# Side-chain substitutions in a nanobody designed against a DUF4253 domain

A tryptophan on a β-strand marks one edge of a largely helical site on the target, a DUF4253 domain-containing protein from Gammaproteobacteria. The binder is a nanobody. Every structure here is model-generated, and every effect on binding is predicted from those structures rather than measured.

Target sequence: MNEFDIIKEKKTNGANYDLSSEDIINKLIDWNSKYGVSISHVDHNRFEISFTTLPDNLEALAQDIYSFCPDIIEQGYGCLDEMIEMFEESEQLIPDSIKEQIEGVDLNDDGYGLKVLQNVMSKDKKLVLWWD

Starting nanobody: QVQLQESGGGLVQAGGSLRLSCAASGRTSGIDTMGWYRQAPGKERELVATINKNGDLNYADSVRGRFTIARDNAKNTVYLQMNSLNPEDTAVYYCNAIASFRHWDVEFDYWGQGTQVTVSS

Predicted starting complex, target first:
Amino acid sequence: MNEFDIIKEKKTNGANYDLSSEDIINKLIDWNSKYGVSISHVDHNRFEISFTTLPDNLEALAQDIYSFCPDIIEQGYGCLDEMIEMFEESEQLIPDSIKEQIEGVDLNDDGYGLKVLQNVMSKDKKLVLWWD
Amino acid sequence: QVQLQESGGGLVQAGGSLRLSCAASGRTSGIDTMGWYRQAPGKERELVATINKNGDLNYADSVRGRFTIARDNAKNTVYLQMNSLNPEDTAVYYCNAIASFRHWDVEFDYWGQGTQVTVSS
Repeated sequence: MNEFDIIKEKKTNGANYDLSSEDIINKLIDWNSKYGVSISHVDHNRFEISFTTLPDNLEALAQDIYSFCPDIIEQGYGCLDEMIEMFEESEQLIPDSIKEQIEGVDLNDDGYGLKVLQNVMSKDKKLVLWWD
Repeated sequence: QVQLQESGGGLVQAGGSLRLSCAASGRTSGIDTMGWYRQAPGKERELVATINKNGDLNYADSVRGRFTIARDNAKNTVYLQMNSLNPEDTAVYYCNAIASFRHWDVEFDYWGQGTQVTVSS
């Protein structure tokens, strides 16, 4: 029994990306050996991950996370330019969390989502991963 | 942005049928729920039917058994098959889509321009 058996119990998977529960567990074991990880709020297609130790340069880890969980960029941090536009068009206030996440990031840069992901990791050492 | 284009409205005799279509374009990957609402003259817009990504359905009581909503996720298109139409179904029918960004707990509603359905007695 290992600390990630909850993934099997909840049948957590990214089936839309051909990612099985076993694939997720293997990735978590690998990341745990490198960084120290724990998971929480585990559901059928999502969970929160916390890192104990992060490398000084987050570029490689951010790319690894994106490859493992494309939705964190494609339906998440890579969508902030459009989401800001949607807030403005609907006359809603942009949440402070979004403002903080994009601090120092050029949203006109094609790869800006990976920069936002690095900001979030360096500040919180936590992420939500999901496949939807 | 998400753009919604309705089609299939028109004039039909009581007891007849129509099939509405609504195609979504633009940034459609965030769309969770699509559906139809209608607004008759002098009335507020009301729910007709919705369908989410998983195929879960919801119908207004007034249309249950007569209308069927269906969704083609590959085409980002929702359909409303309307059978046994009566004059009380006369309204402008609006396509709706809800884009959800779960990480921020944010939703955005999108609406089509509407298509007129007129049921003559």

That tryptophan is the target's W130. The site's helices carry Y77, C79, L80, M83, M86, F87 and I98, along with the acidic E82, E85 and E89. Numbering runs sequentially along each chain and follows no antibody scheme. Substitutions are always in the nanobody, and the residues they contact belong to the target. Each variant is compared with its parent, the best design up to that point.

1. F108T replaces a CDR3 phenylalanine that rests against M83, M86 and F87. Predicted binding is greatly reduced, and no reliable complex emerges. Threonine is short and partly polar, so it probably leaves this hydrophobic patch uncovered.

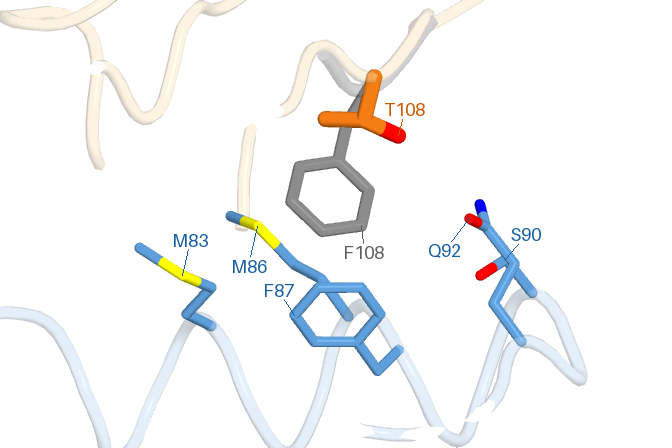
F108T near target M83, M86 and F87, laid onto the parent's pose, with the old side chain gray, the new one orange and target residues blue. In every panel, a dashed line is a polar contact in that particular model; the discussion ignores those that don't recur across predictions.

2. F108V puts valine in place of the same ring on M83, M86 and F87. By the model, this variant is far less likely to bind, and its placement is uncertain. Valine resembles threonine in shape but is nonpolar, which suggests that hydrophobicity without the ring's size is insufficient.

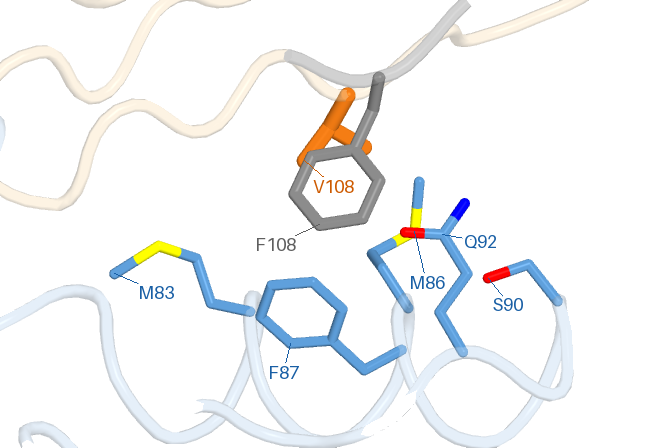
F108V beside target M83, M86 and F87.

3. W104Y changes the CDR3 tryptophan that lies among G76, Y77, L80, M83 and I98 and hydrogen-bonds to Q101. The substitution is predicted to be neutral, and the parent stays. Tyrosine preserves those contacts, so a single ring appears to suffice.

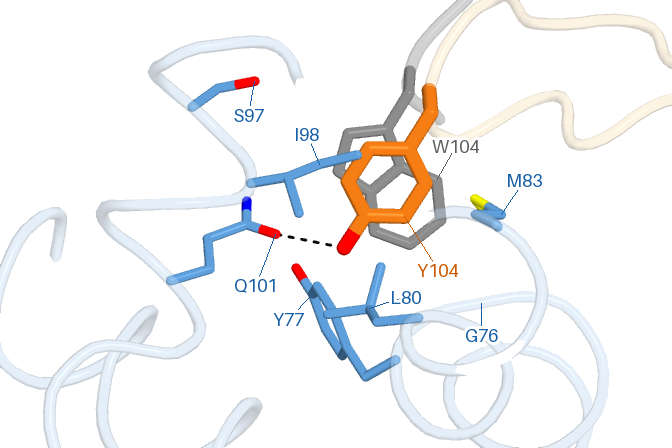
W104Y among target G76, Y77, L80, M83, I98 and Q101.

4. R27N removes a CDR1 arginine that forms a salt bridge with E82. Predicted binding is improved, and this variant becomes the parent. Asparagine lies against E82 and M86 and hydrogen-bonds to E85. The shorter side chain may fit the helix surface well enough to outweigh the lost charge pair.

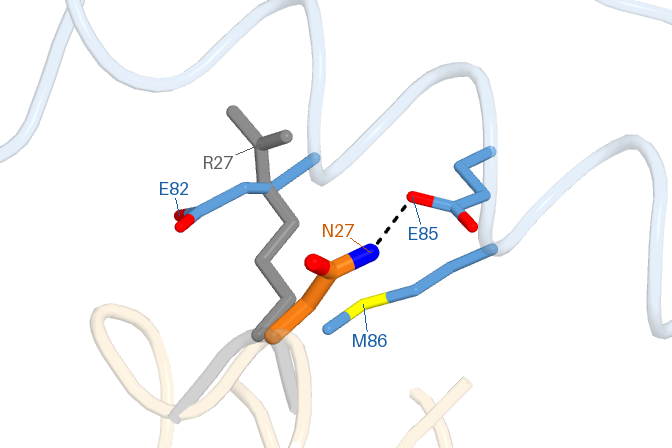
R27N near target E82, E85 and M86, with the old binder laid onto the new pose.

5. G30V alters a CDR1 glycine that grazes E82, and K53R a CDR2 lysine hydrogen-bonded to Q75. Predicted binding is essentially unchanged, so neither is kept. Arginine repeats the bond to Q75, while valine only brushes C79, E82 and M86, apparently adding little.

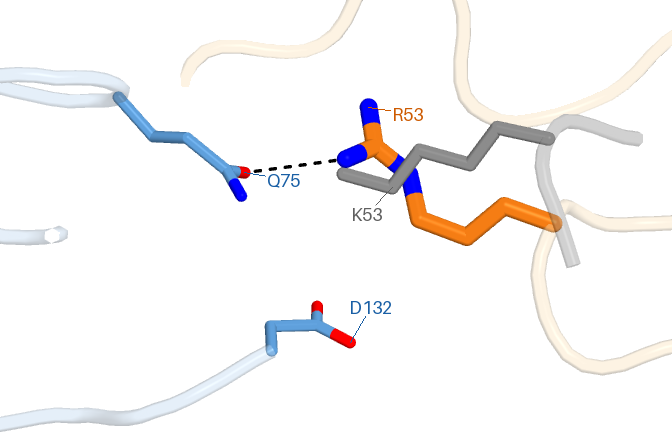
K53R with target Q75 and D132.

6. F101E and R102W replace, in CDR3, a ring covering C79, M83 and M86 and an arginine paired with D132. Together they are predicted to be deleterious. The pose moves, tryptophan meets R46, and glutamate finds no stable partner. A carboxylate probably suits this nonpolar patch poorly, though the lost salt bridge may also contribute.

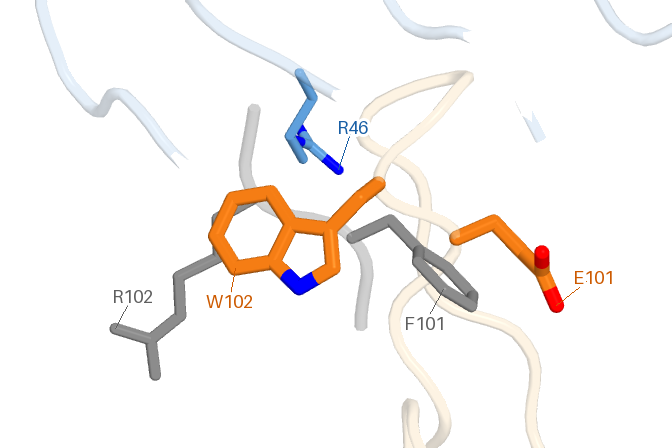
F101E and R102W with target R46, the old binder laid onto the new pose.

7. A99V, H103F and W104F all fall in CDR3. The alanine touches M86, the histidine contacts V128 and W130 and hydrogen-bonds to Y77, and the tryptophan occupies the pocket around L80. The variant is more likely to bind, by the model, and all three substitutions are carried forward. V99 stays on M86, F103 contacts I72, G76, Y77 and W130, and F104 retains the pocket's nonpolar contacts. The hydrogen bonds to Y77 and Q101 disappear, suggesting that hydrophobic packing can replace them, although no single substitution can be credited.

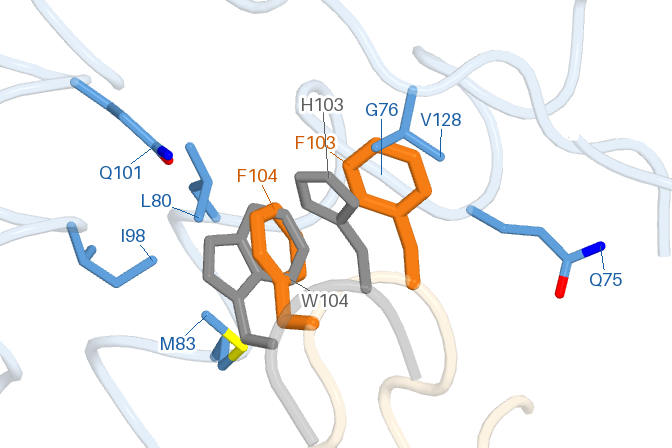
H103F and W104F near target G76, L80, M83, I98 and V128.

8. F101Y, F108H and Y110R alter the ring on C79, E82, M83 and M86, the ring on M86 and F87, and a CDR3 tyrosine at the edge of M86. Predicted binding is sharply reduced, with no dependable pose. Each substitution adds polarity near the methionines, a plausible cause, but their effects cannot be separated.

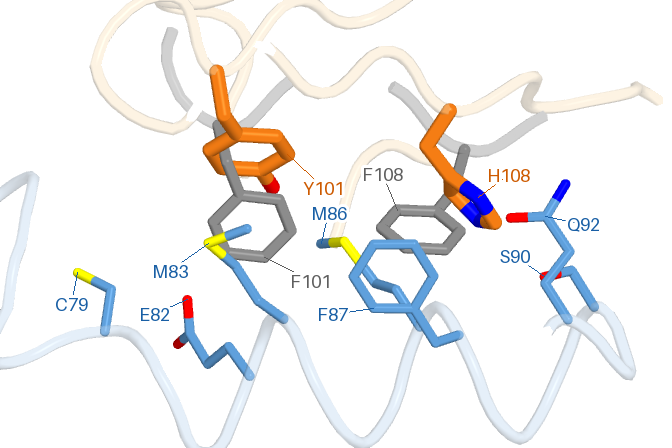
F101Y and F108H with target C79, E82, M83, M86 and F87.

9. V99L, F101L and Y110M change three side chains that meet M86, with F101 also spanning C79, E82 and M83. The combination is predicted to be strongly deleterious. The nanobody shifts, L101 settles on M83 and F87, and L99 and M110 make no lasting contact. Since the replacements are all hydrophobic, shape seems to matter here too.

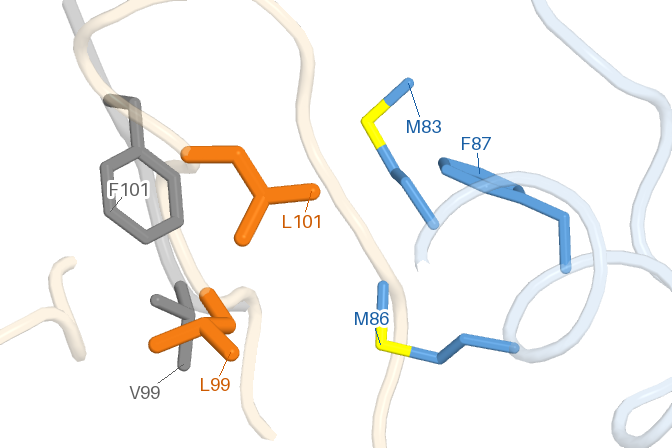
V99L and F101L near target M83, M86 and F87, with the old binder laid onto the new pose.

10. F101P, F103Y and F104I replace the phenylalanines that contact the surfaces around C79, W130 and L80, respectively. By the model, the nanobody is much less likely to bind, and it cannot be placed with confidence. Two rings are lost and proline may distort the loop, so the result says little about tyrosine at 103.

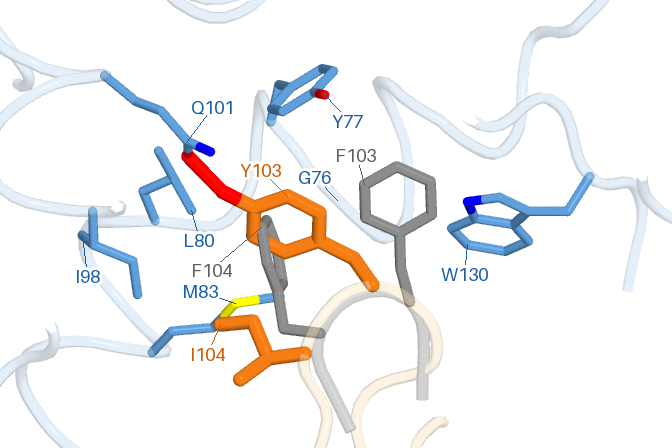
F103Y and F104I with target G76, Y77, L80, M83, I98 and W130.

11. V106I enlarges a CDR3 valine lying on M83 and F87. Predicted binding is about the same, and the parent is retained. Isoleucine touches the same residues, so its extra carbon apparently finds little more to cover.

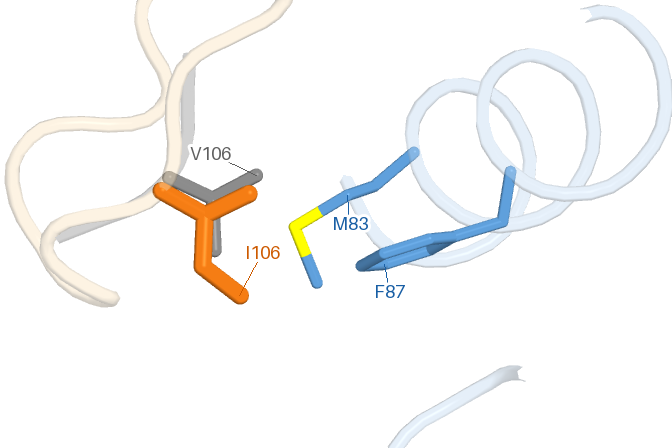
V106I against target M83 and F87.

12. F104N exchanges the ring among G76, Y77, L80, M83 and I98 for a small amide. This is predicted to be highly deleterious. Asparagine hydrogen-bonds to Q101 and still touches M83 and I98, but no longer G76, Y77 or L80. Filling the pocket appears to matter much more than bonding to Q101.

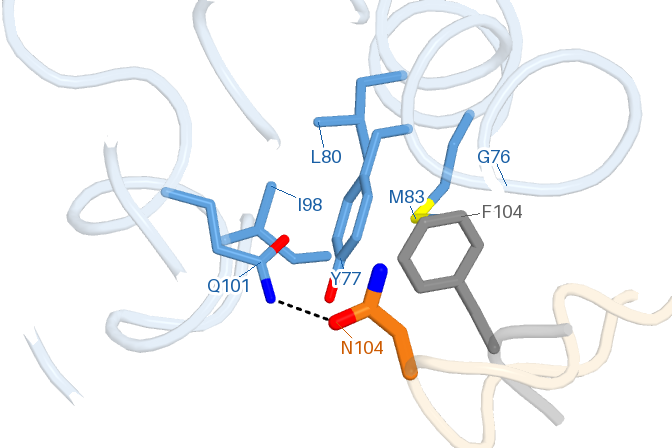
F104N among target G76, Y77, L80, M83, I98 and Q101.

13. F101L, F103Q and Y110T replace the ring over C79 and the methionines, the ring between I72 and W130, and the tyrosine skimming M86. Predicted binding is markedly reduced. In a displaced pose, L101 reaches only F87, T110 has no steady partner, and Q103 hydrogen-bonds to W130 and the I72 backbone. Those bonds probably cannot compensate for the lost aromatic packing.

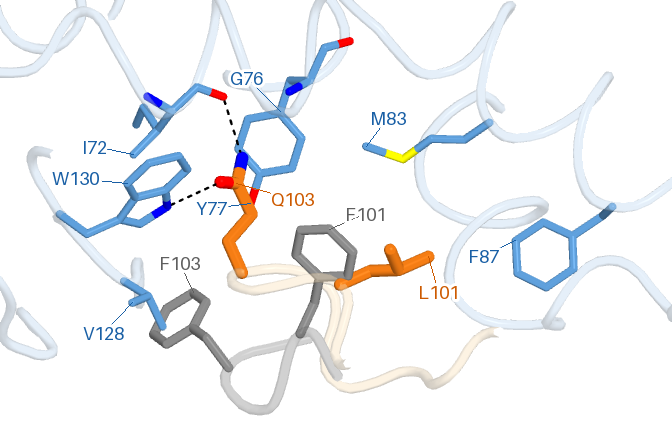
F101L and F103Q with target I72, Y77, F87 and W130, the old binder laid onto the new pose.

14. R102Y, F103L and Y110I change the arginine on W130 and D132, the ring on I72, G76, Y77 and W130, and the tyrosine near M86. The model makes this variant less likely to bind. Y102 trades the salt bridge for a hydrogen bond to R46, L103 gains V128 but loses I72, and I110 still only skims M86. The missing charge, the missing ring at 103, or both may be responsible.

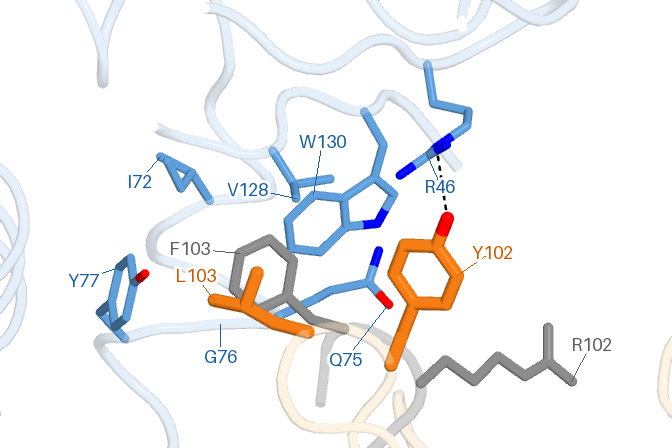
R102Y and F103L near target R46, I72, Y77, V128 and W130.

15. S29R and G30F enlarge two CDR1 residues that have no consistent target contact in the parent. The pair is predicted to be beneficial and is carried forward. R29 forms a salt bridge with E82 and a hydrogen bond to the E74 backbone, F30 rests on C79, and the nanobody's Y110 gains a hydrogen bond to E89. The longer side chains seem to extend the interface, though their separate shares are unknown.

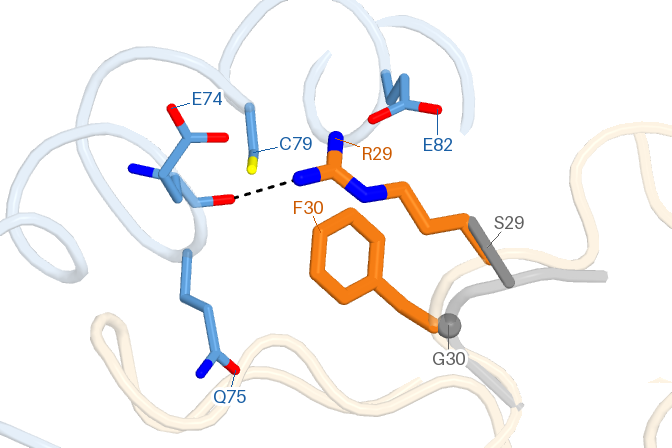
S29R and G30F with target E74, Q75, C79 and E82.

16. R102K, D105G and V106I alter the arginine on W130 and D132, a CDR3 aspartate with no stable contact, and the valine on M83 and F87. Predicted binding is effectively unchanged, and the parent stands. K102 lies on W130 without the salt bridge, G105 remains uninvolved, and I106 keeps the valine's partners. The bridge to D132 may therefore be dispensable.

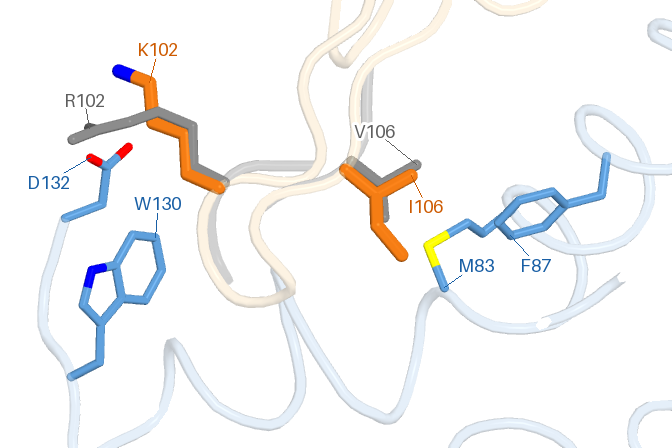
R102K and V106I with target M83, F87, W130 and D132.

17. R102K and V106I, this time with D105 intact, again replace the side chains on W130 and D132 and on M83 and F87. The pair is predicted to be neutral and is not adopted. Lysine now bridges to D132, and isoleucine sits as before. The similar outcome with and without that bridge suggests that it contributes little.

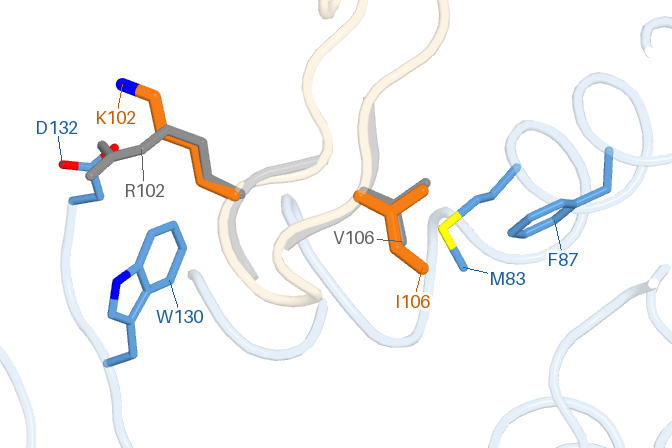
R102K beside target W130 and D132, and V106I beside target M83 and F87.

The best design overall is variant 15, which carries R27N, S29R, G30F, A99V, H103F and W104F. Its interface is modelled with confidence, and its predicted binding is greatly improved over the start.

Final nanobody: QVQLQESGGGLVQAGGSLRLSCAASGNTRFIDTMGWYRQAPGKERELVATINKNGDLNYADSVRGRFTIARDNAKNTVYLQMNSLNPEDTAVYYCNAIVSFRFFDVEFDYWGQGTQVTVSS

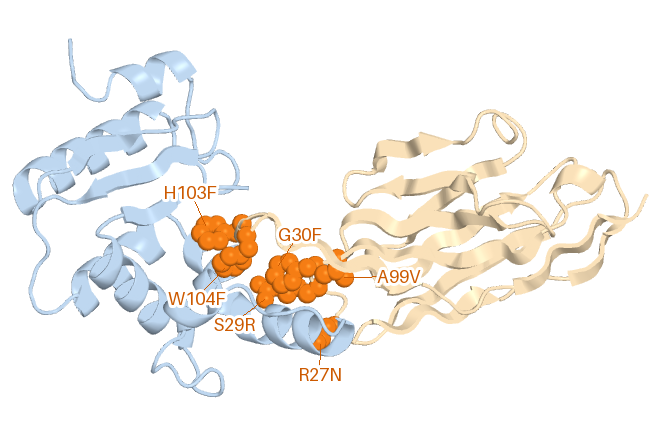
The final complex, with the target pale blue, the nanobody pale orange and side chains that differ from the start as orange spheres.

For this target, the predictions favor an aromatic CDR3 spread across the hydrophobic helical surface. The clearest evidence is for phenylalanine at 108, over the target's M83, M86 and F87, and an aromatic ring at 104, in the pocket around L80. Phenylalanines at 101, over C79 and the methionines, and at 103, beside Y77 and W130, are also favored, although they are varied only in combination. Valine or isoleucine suits 106, and either arginine or lysine is tolerated at 102. In CDR1, the model prefers asparagine to the starting arginine at 27, and favors R29 and F30 together, facing the target's E82 and C79. The changes to avoid are those that trade the central rings for smaller or polar side chains, even when they offer a new hydrogen bond.